# An antibody Fv against a contact-dependent growth inhibition immunity protein

The target is a contact-dependent growth inhibition system immunity protein from unclassified Jatrophihabitans.

Target sequence: MKDFKALENLLAGYLHEDWRDEYESAWSAIRDFALSEPTHAPALGAEVHDLLERFSDEDDAVVAQFLTSDLGLGYAAEADGWGSYREWLLAVADQVDELLRGQPPEPPDRPRSGSAQV

Starting Fv, numbered sequentially along each chain: VH: EVQLVQSGPEVKKPGASIKVSCRASGYIYKRDYITWVRQAPGQGLEWMGWINLHSGNTNSAQKFQGRVTMTTDTSTSTAYMEVRSLRSDDTAVYYCARSDRTGKDPDAAAYWGQGTLVTVSS VL: DIVMTQSPLSLPVTLGQPASISCRSSRGLLDFAGITGLNWFQQRPGQSPRRLIHNASKRDSGVPDRFSGSGSRTDFTLKISRVEAEDVGVYYCMQDLGPTWTFGQGTKVEIK

Predicted complex (target, then binder):
């Protein structure tokens, strides 16, 4: 039995081998997951942190292999400029959690970045 | 072009239930959703919830949780929305709309169903 | 959650003249996928709402090019370059940034 049901739902369900047939970008797929999975999306952050703790002594290649082979990831984070799958997973968790909080934070006024894109 | 055809108007007493149907003609992509919005007489638009026609996943506004059930019949491409324990302030036109979250069909929510008037009176 | 505030709430206009409707959100509407979750709807008297604009500025198919949307972050505008008689109705902004929708109060456009 897998401990990462929400993460697997995202990876195998949205970022599967043929994800480009459905989405214009990986972030579009992650956005659809966040908005469309009311049970799984709120649990994603905790699962990412649990996974990274479980693999804390492993090379990033071991993490990447687990994501692709066990959780069905079809997206290549390193080819998209990420320094590691750990870095990518943390960014995904942060963005999904921020979107779901629905808080009206004071928008960061960053004149150098007229649109807040992460 | 996808068209949404809703069930006809109904009159109900307080405490009753209503089930409104929304049939989609044409192809519905597996990531598409049917969204429900209502409009009380003389009032603005109020979002109620959505349902995915293929997965059955739903979400609803907190105001309606516990009273609203959304279901689907994939064989007929029909979404249903049931409101239980009707009150007089549930009198409204109930609309369905298609939505797309993939970015591949940006026009999905362009046109809504014709609306279903539900009148709740004693 | 996200509050959408429209102004004006009533907008009498002259045929052939421009019209402008403002919408402000309580938070920025740009998401991490680069989509601005701001939409504009038109509801003609006695009709269902119809979406005119999505992603803040993208005109839906079949919408006349006299309609345009602009703005970013929390401040958005719908413009009608030359009002026609068929443009009478109520206009709503709507956010779909999160899993829920929130509508503005509506702006009633009428010919004076």
């Amino acid at each position: 039995m897998k401990d990462f049901k929400a993460l697997e739902n995202l990876l195998a369900g949205y970022l599967h081998e043929d994800w480009r047939d459905e989405y214009e970008s990986a972030w579009s797929a992650i956005r659809d997951f966040a908005l469309s999975e009311p049970t799984h999306a709120p649990a994603l952050g905790a699962e990412v942190h649990d996974l990274l703790e479980r693999f804390s002594d492993e090379d990033d290649a071991v993490v990447a292999q687990f994501l692709t082979s066990d959780l069905g990831l079809g997206y290549a984070a390193e080819a998209d400029g990420w320094g590691s799958y750990r870095e990518w997973l943390l960014a995904v968790a942060d963005q999904v959690d921020e979107l779901l909080r629905g808080q009206p934070p004071e928008p960061p006024d960053r004149p150098r970045s007229g649109s807040a894109q992460v | 072009e996808v068209q949404l055809v809703q069930s006809g108007p109904e009159v109900k007493k307080p405490g009753a239930s209503i089930k409104v149907s929304c049939r989609a003609s044409g192809y519905i992509y597996k990531r598409d959703y049917i969204t429900w919005v209502r409009q009380a007489p003389g009032q603005g638009l109020e979002w109620m919830g959505w349902i995915n026609l293929h997965s059955g996943n739903t979400n609803s506004a907190q105001k309606f949780q516990g009273r609203v059930t959304m279901t689907t019949d994939t064989s007929t491409s029909t979404a249903y929305m049931e409101v239980r324990s009707l009150r007089s302030d549930d009198t409204a036109v109930y609309y369905c709309a298609r939505s797309d979250r993939t970015g591949k069909d940006p026009d999905a929510a362009a046109y809504w169903g014709q609306g279903t008037l539900v009148t709740v009176s004693s | 959650d996200i509050v959408m505030t429209q102004s004006p709430l009533s907008l009498p206009v002259t045929l052939g003249q421009p019209a402008s409707i403002s919408c402000r959100s309580s938070r920025g509407l740009l998401d991490f996928a680069g989509i601005t979750g701001l939409n504009w709807f038109q509801q003609r008297p006695g009709q269902s709402p119809r979406r005119l604009i999505h992603n803040a500025s993208k005109r839906d198919s079949g919408v006349p090019d006299r309609f345009s949307g602009s703005g970013s972050r929390t401040d958005f505008t719908l413009k009608i370059s030359r009002v026609e008689a068929e443009d009478v109705g109520v206009y709503y902004c709507m956010q779909d940034l999160g899993p829920t929708w929130t509508f503005g109060q509506g702006t009633k456009v009428e010919i004076k």

Nothing here is measured; every structure and outcome is a prediction.

## The light-chain loops

When you put light R27M into the binder, predicted affinity falls. Arg27, in CDR-L1, hydrogen-bonds to the backbone of target Gln103. Methionine lies along the same target loop but cannot make that bond, a possible reason for the drop. The starting design remains the current lead.

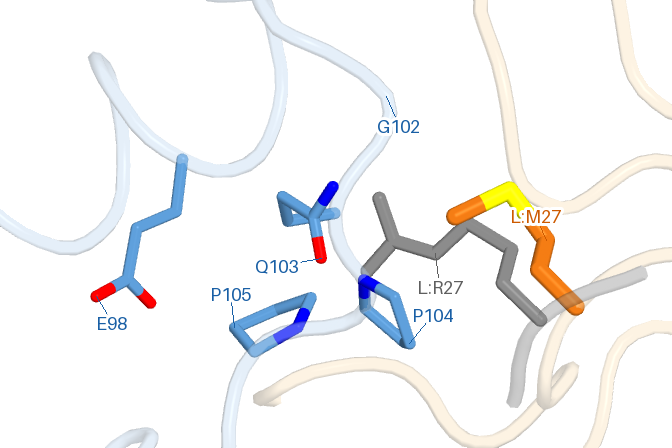
Light R27M near target Gly102, Gln103 and Pro104, with the old side chain gray, the new one orange and target residues blue. These views use one predicted model apiece and draw its polar contacts as dashes; the description keeps to bonds found in a majority of the models.

With light G98N applied, binding is presumably much reduced. Gly98, in CDR-L3, only grazes target Leu35, and asparagine merely brushes target Arg31 and Gly102. It may take up room without finding a partner for its amide.

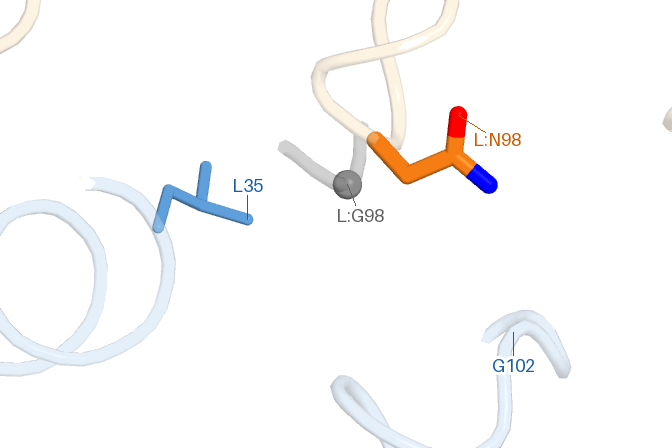
Light G98N with target Leu35 and Gly102.

Light R27K with light F32A probably makes a far worse binder. Lysine loses the bond to target Gln103. Alanine gives up the packing of Phe32 against target Trp27, Ile30, Arg31, Gln95 and Leu99, and the pose shifts. Vacating this largely hydrophobic patch is the likelier cause, though neither substitution is tested alone.

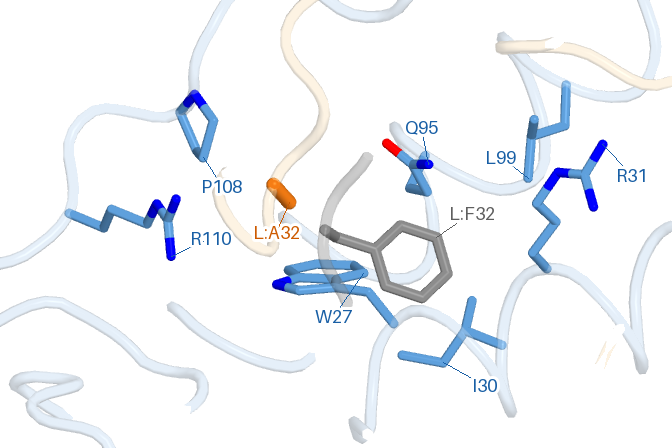
Light F32A with target Trp27, Ile30, Arg31, Gln95 and Leu99.

## Across both chains

When you introduce heavy R31M and light D31W, modelled affinity falls. Heavy Arg31, in CDR-H1, forms a salt bridge to target Glu22 and hydrogen bonds to Tyr23 and the Gly13 backbone; methionine just rests against Tyr23. Light Trp31 packs against target Trp27, Arg31, Gln95 and Leu99 but sacrifices the aspartate's salt bridge to Arg31. The pose moves, and the added packing apparently cannot repay the lost charge pairing.

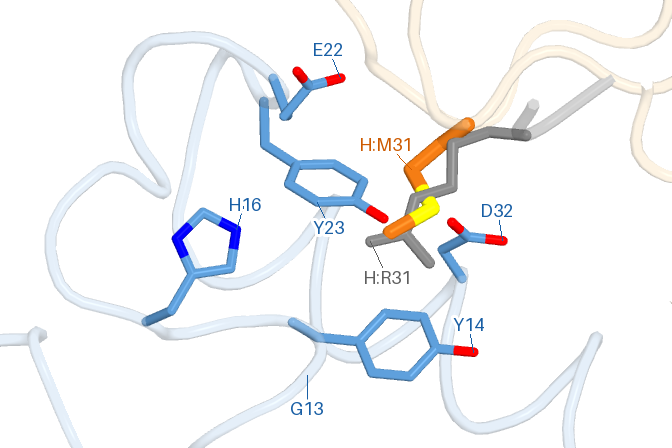
Heavy R31M with target Gly13, Tyr14, Glu22 and Tyr23.

With light G98F in place, binding is predicted to weaken sharply. The ring reaches target Leu99 and Gly102, but heavy Trp50 loses contact with target Ser36. As with asparagine, filling this space is evidently not enough.

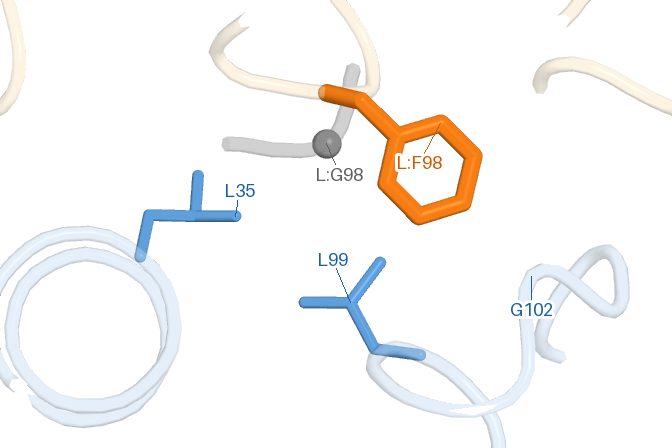
Light G98F with target Leu35, Leu99 and Gly102.

The variant carrying heavy G103Q and light L30Y is probably a worse binder. Both positions start with little or no contact. The glutamine hydrogen-bonds to target Ser28, and the tyrosine lies against target Pro104 and Pro107, gains that do not explain the result. Like every variant so far, this one loses the contact between heavy Tyr29 and target Glu22. The current lead is unchanged.

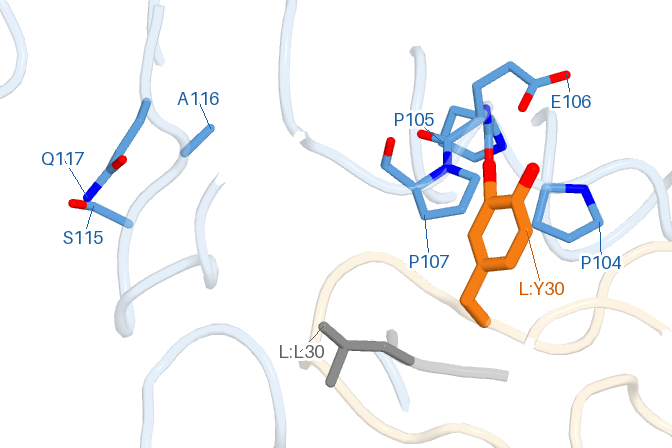
Light L30Y beside target Pro104 through Pro107.

## The heavy-chain side

When you combine heavy K104R with light D60A, predicted affinity rises. Lys104, in CDR-H3, packs against target Glu22 and Tyr23, whereas arginine scarcely reaches Glu22. Light position 60, in CDR-L2, has no persistent contact before or after, so the contacts leave the gain unexplained. Both substitutions enter the current lead.

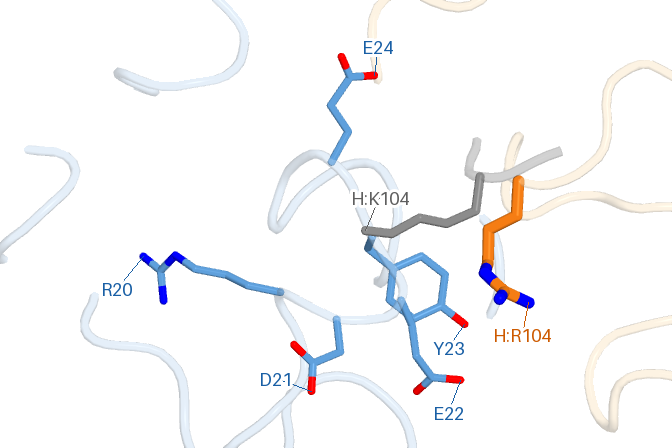
Heavy K104R beside target Arg20 through Glu24.

With heavy Y29M applied, binding is presumably reduced. Tyr29 packs against and hydrogen-bonds to target Glu22, while methionine makes no lasting contact. The loss of a hydroxyl suited to that carboxylate may be responsible, even though heavy Arg104 picks up backbone bonds nearby.

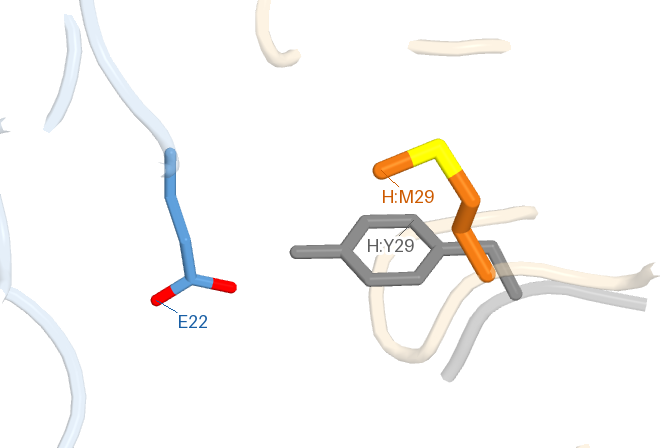
Heavy Y29M with target Glu22.

Heavy W50Y probably gives a much worse binder. In CDR-H2, tyrosine trades the tryptophan's packing on target Ser36 for a hydrogen bond to the Leu35 backbone, and heavy Arg101 loses its bond to Ser36. The broader ring seems to suit this helix end better than an extra polar contact does.

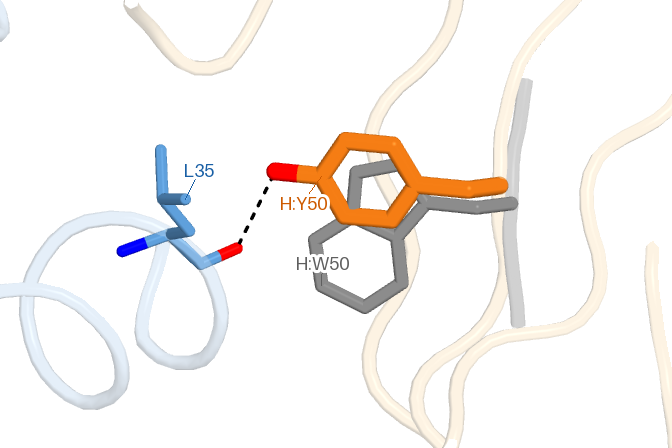
Heavy W50Y near target Leu35, with the old binder laid onto the new pose.

## Around target Arg31

When you put in light I35V, predicted affinity holds about level. Both side chains, in CDR-L1, lean on target Arg31, so the extra carbon of isoleucine appears dispensable. The current lead keeps Ile35.

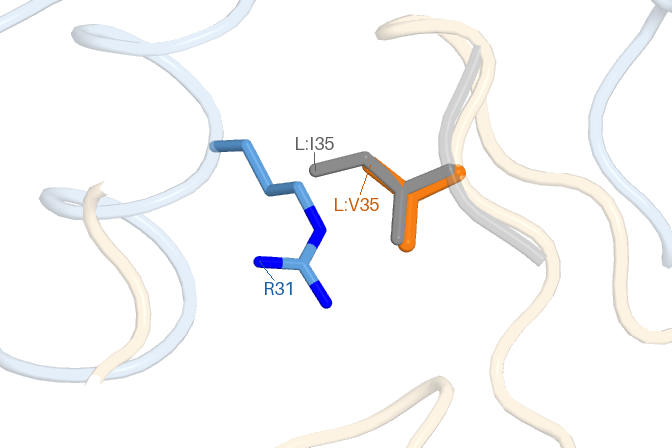
Light I35V with target Arg31.

With light D31R and light A33G applied, binding is expected to be greatly reduced. No reliable pose emerges, so new contacts cannot be read. Arginine replaces the acidic partner of target Arg31 with a like charge, and glycine removes the methyl group that touches target Trp27 and Arg31. Either could contribute.

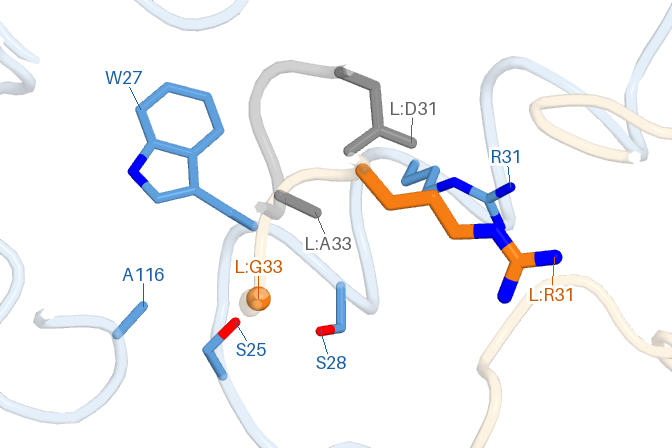
Light A33G and D31R near target Trp27 and Arg31, with the variant laid onto the earlier design's pose.

Heavy T102Q with light D31R probably yields a far worse binder, again without a trustworthy pose. Thr102, in CDR-H3, normally packs against target Tyr23. Because this variant and the previous one share D31R, repulsion from target Arg31 is a plausible common cause, although it is never isolated.

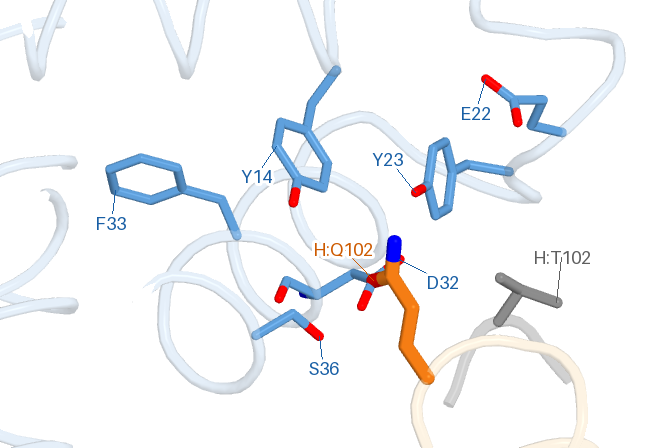
Heavy T102Q near target Glu22 and Tyr23, with the variant laid onto the earlier design's pose.

## The CDR3 loops and their neighbors

When you put light G98Q into the binder, predicted affinity rises. Where glycine hardly meets the target, glutamine hydrogen-bonds to the backbones of target Leu99 and Arg101 and to Gln103. The pose shifts, and heavy Trp50 gains target Pro38. Glutamine seems to offer both the reach that asparagine lacks and the polar tip that phenylalanine lacks, though those were tried in the starting design. This variant becomes the current lead.

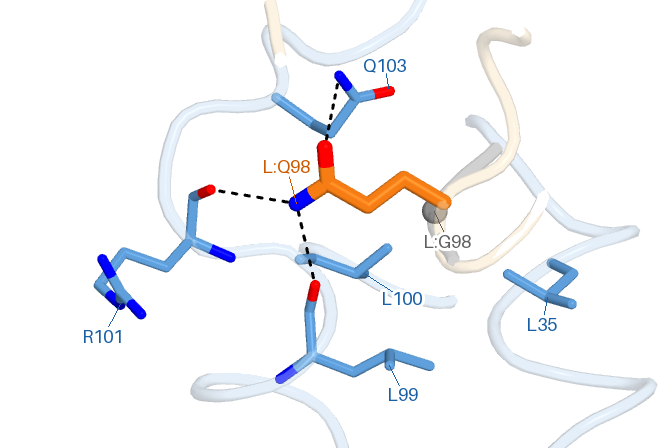
Light G98Q with target Leu99, Arg101 and Gln103, the old binder laid onto the new pose.

With heavy R104K and light W101H applied, binding is presumably enhanced. Arg104 has no stable contact in the current lead, while the restored lysine bonds to the backbone of target Asp21 and packs against Glu22. Light position 101, in CDR-L3, makes no steady contact with either side chain. Elsewhere, heavy Arg31 gains a salt bridge to target Asp32. The credit cannot be divided, and both substitutions are carried forward.

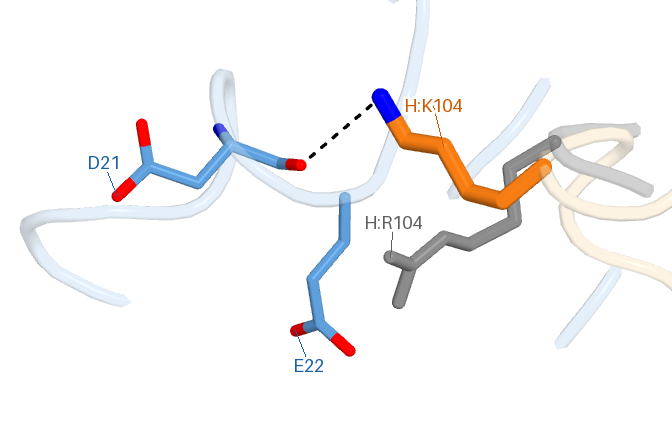
Heavy R104K with target Asp21 and Glu22.

Light I35D with light Q98M is probably a far worse binder. Aspartate adds a salt bridge to target Arg31, but methionine exchanges the glutamine's backbone hydrogen bonds for packing on target Leu99 and Gly102, much as phenylalanine packs there. The pose shifts, and heavy Arg31 loses target Asp32. The missing amide would fit the other results at position 98, but the aspartate may share the blame.

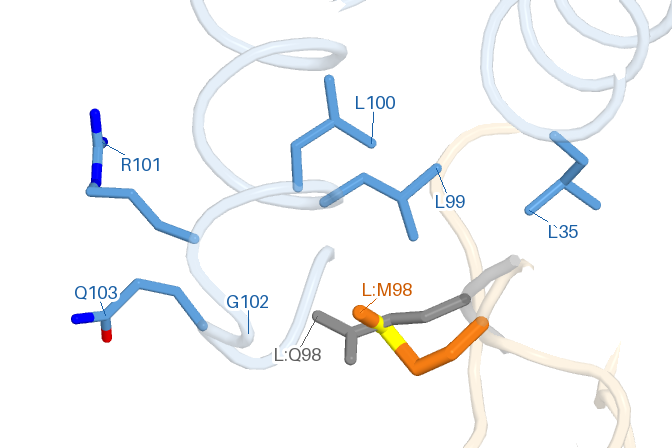
Light Q98M beside target Leu99 through Gln103.

When you introduce heavy R101H and light I35M, modelled affinity stays about the same. Histidine gives up the arginine's packing on target Leu35 and its bond to Ser36, while methionine keeps the contact with target Arg31. In the shifted pose, heavy Tyr33 bonds to Ser36, perhaps compensating. Neither substitution is kept.

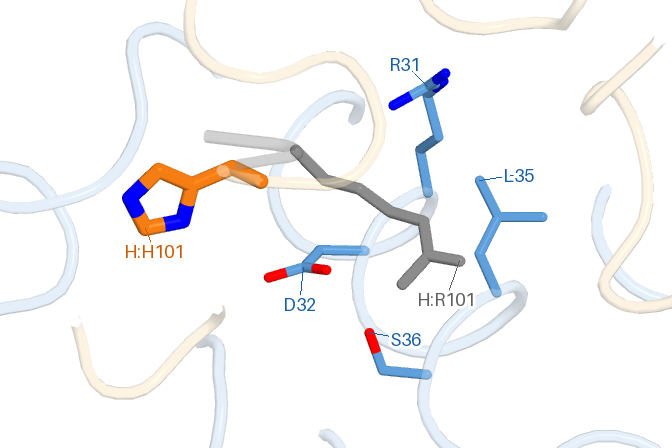
Heavy R101H near target Leu35 and Ser36.

## The whole interface

The best design carries light D60A, G98Q and W101H, with heavy position 104 back at its original lysine. It is predicted to bind far better than the starting design, and its interface is modelled with confidence.

Final sequence: VH: EVQLVQSGPEVKKPGASIKVSCRASGYIYKRDYITWVRQAPGQGLEWMGWINLHSGNTNSAQKFQGRVTMTTDTSTSTAYMEVRSLRSDDTAVYYCARSDRTGKDPDAAAYWGQGTLVTVSS VL: DIVMTQSPLSLPVTLGQPASISCRSSRGLLDFAGITGLNWFQQRPGQSPRRLIHNASKRASGVPDRFSGSGSRTDFTLKISRVEAEDVGVYYCMQDLQPTHTFGQGTKVEIK

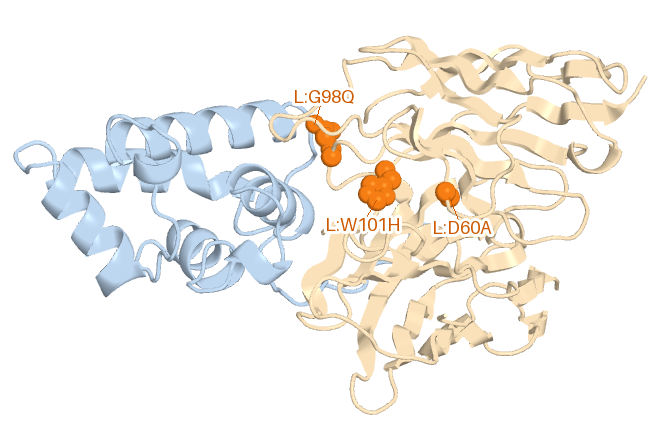
The final complex, with the target pale blue, the binder pale orange and side chains that differ from the start as orange spheres.

The predictions favor a binder that pairs charges on both chains: an arginine at heavy 31 for target Glu22 and Asp32, and an aspartate at light 31 for target Arg31. They favor large aromatic rings at light 32, against the patch around target Trp27 and Leu99, and at heavy 50, against target Ser36 and Pro38.

Where the target's helix gives way to a loop, from Glu98 to Gln103, they favor long polar side chains that can bond to backbone. Glutamine at light 98 is the only substitution to bring a predicted gain on its own, and arginine at light 27 is preferred to methionine. Tyrosine is likewise preferred at heavy 29, although it has no steady contact in the final model.

Light 35 appears to accept isoleucine, valine or methionine, and heavy 101 may tolerate histidine. The predictions argue against a positive charge at light 31, smaller side chains at light 32 or heavy 50, and asparagine or hydrophobic residues at light 98.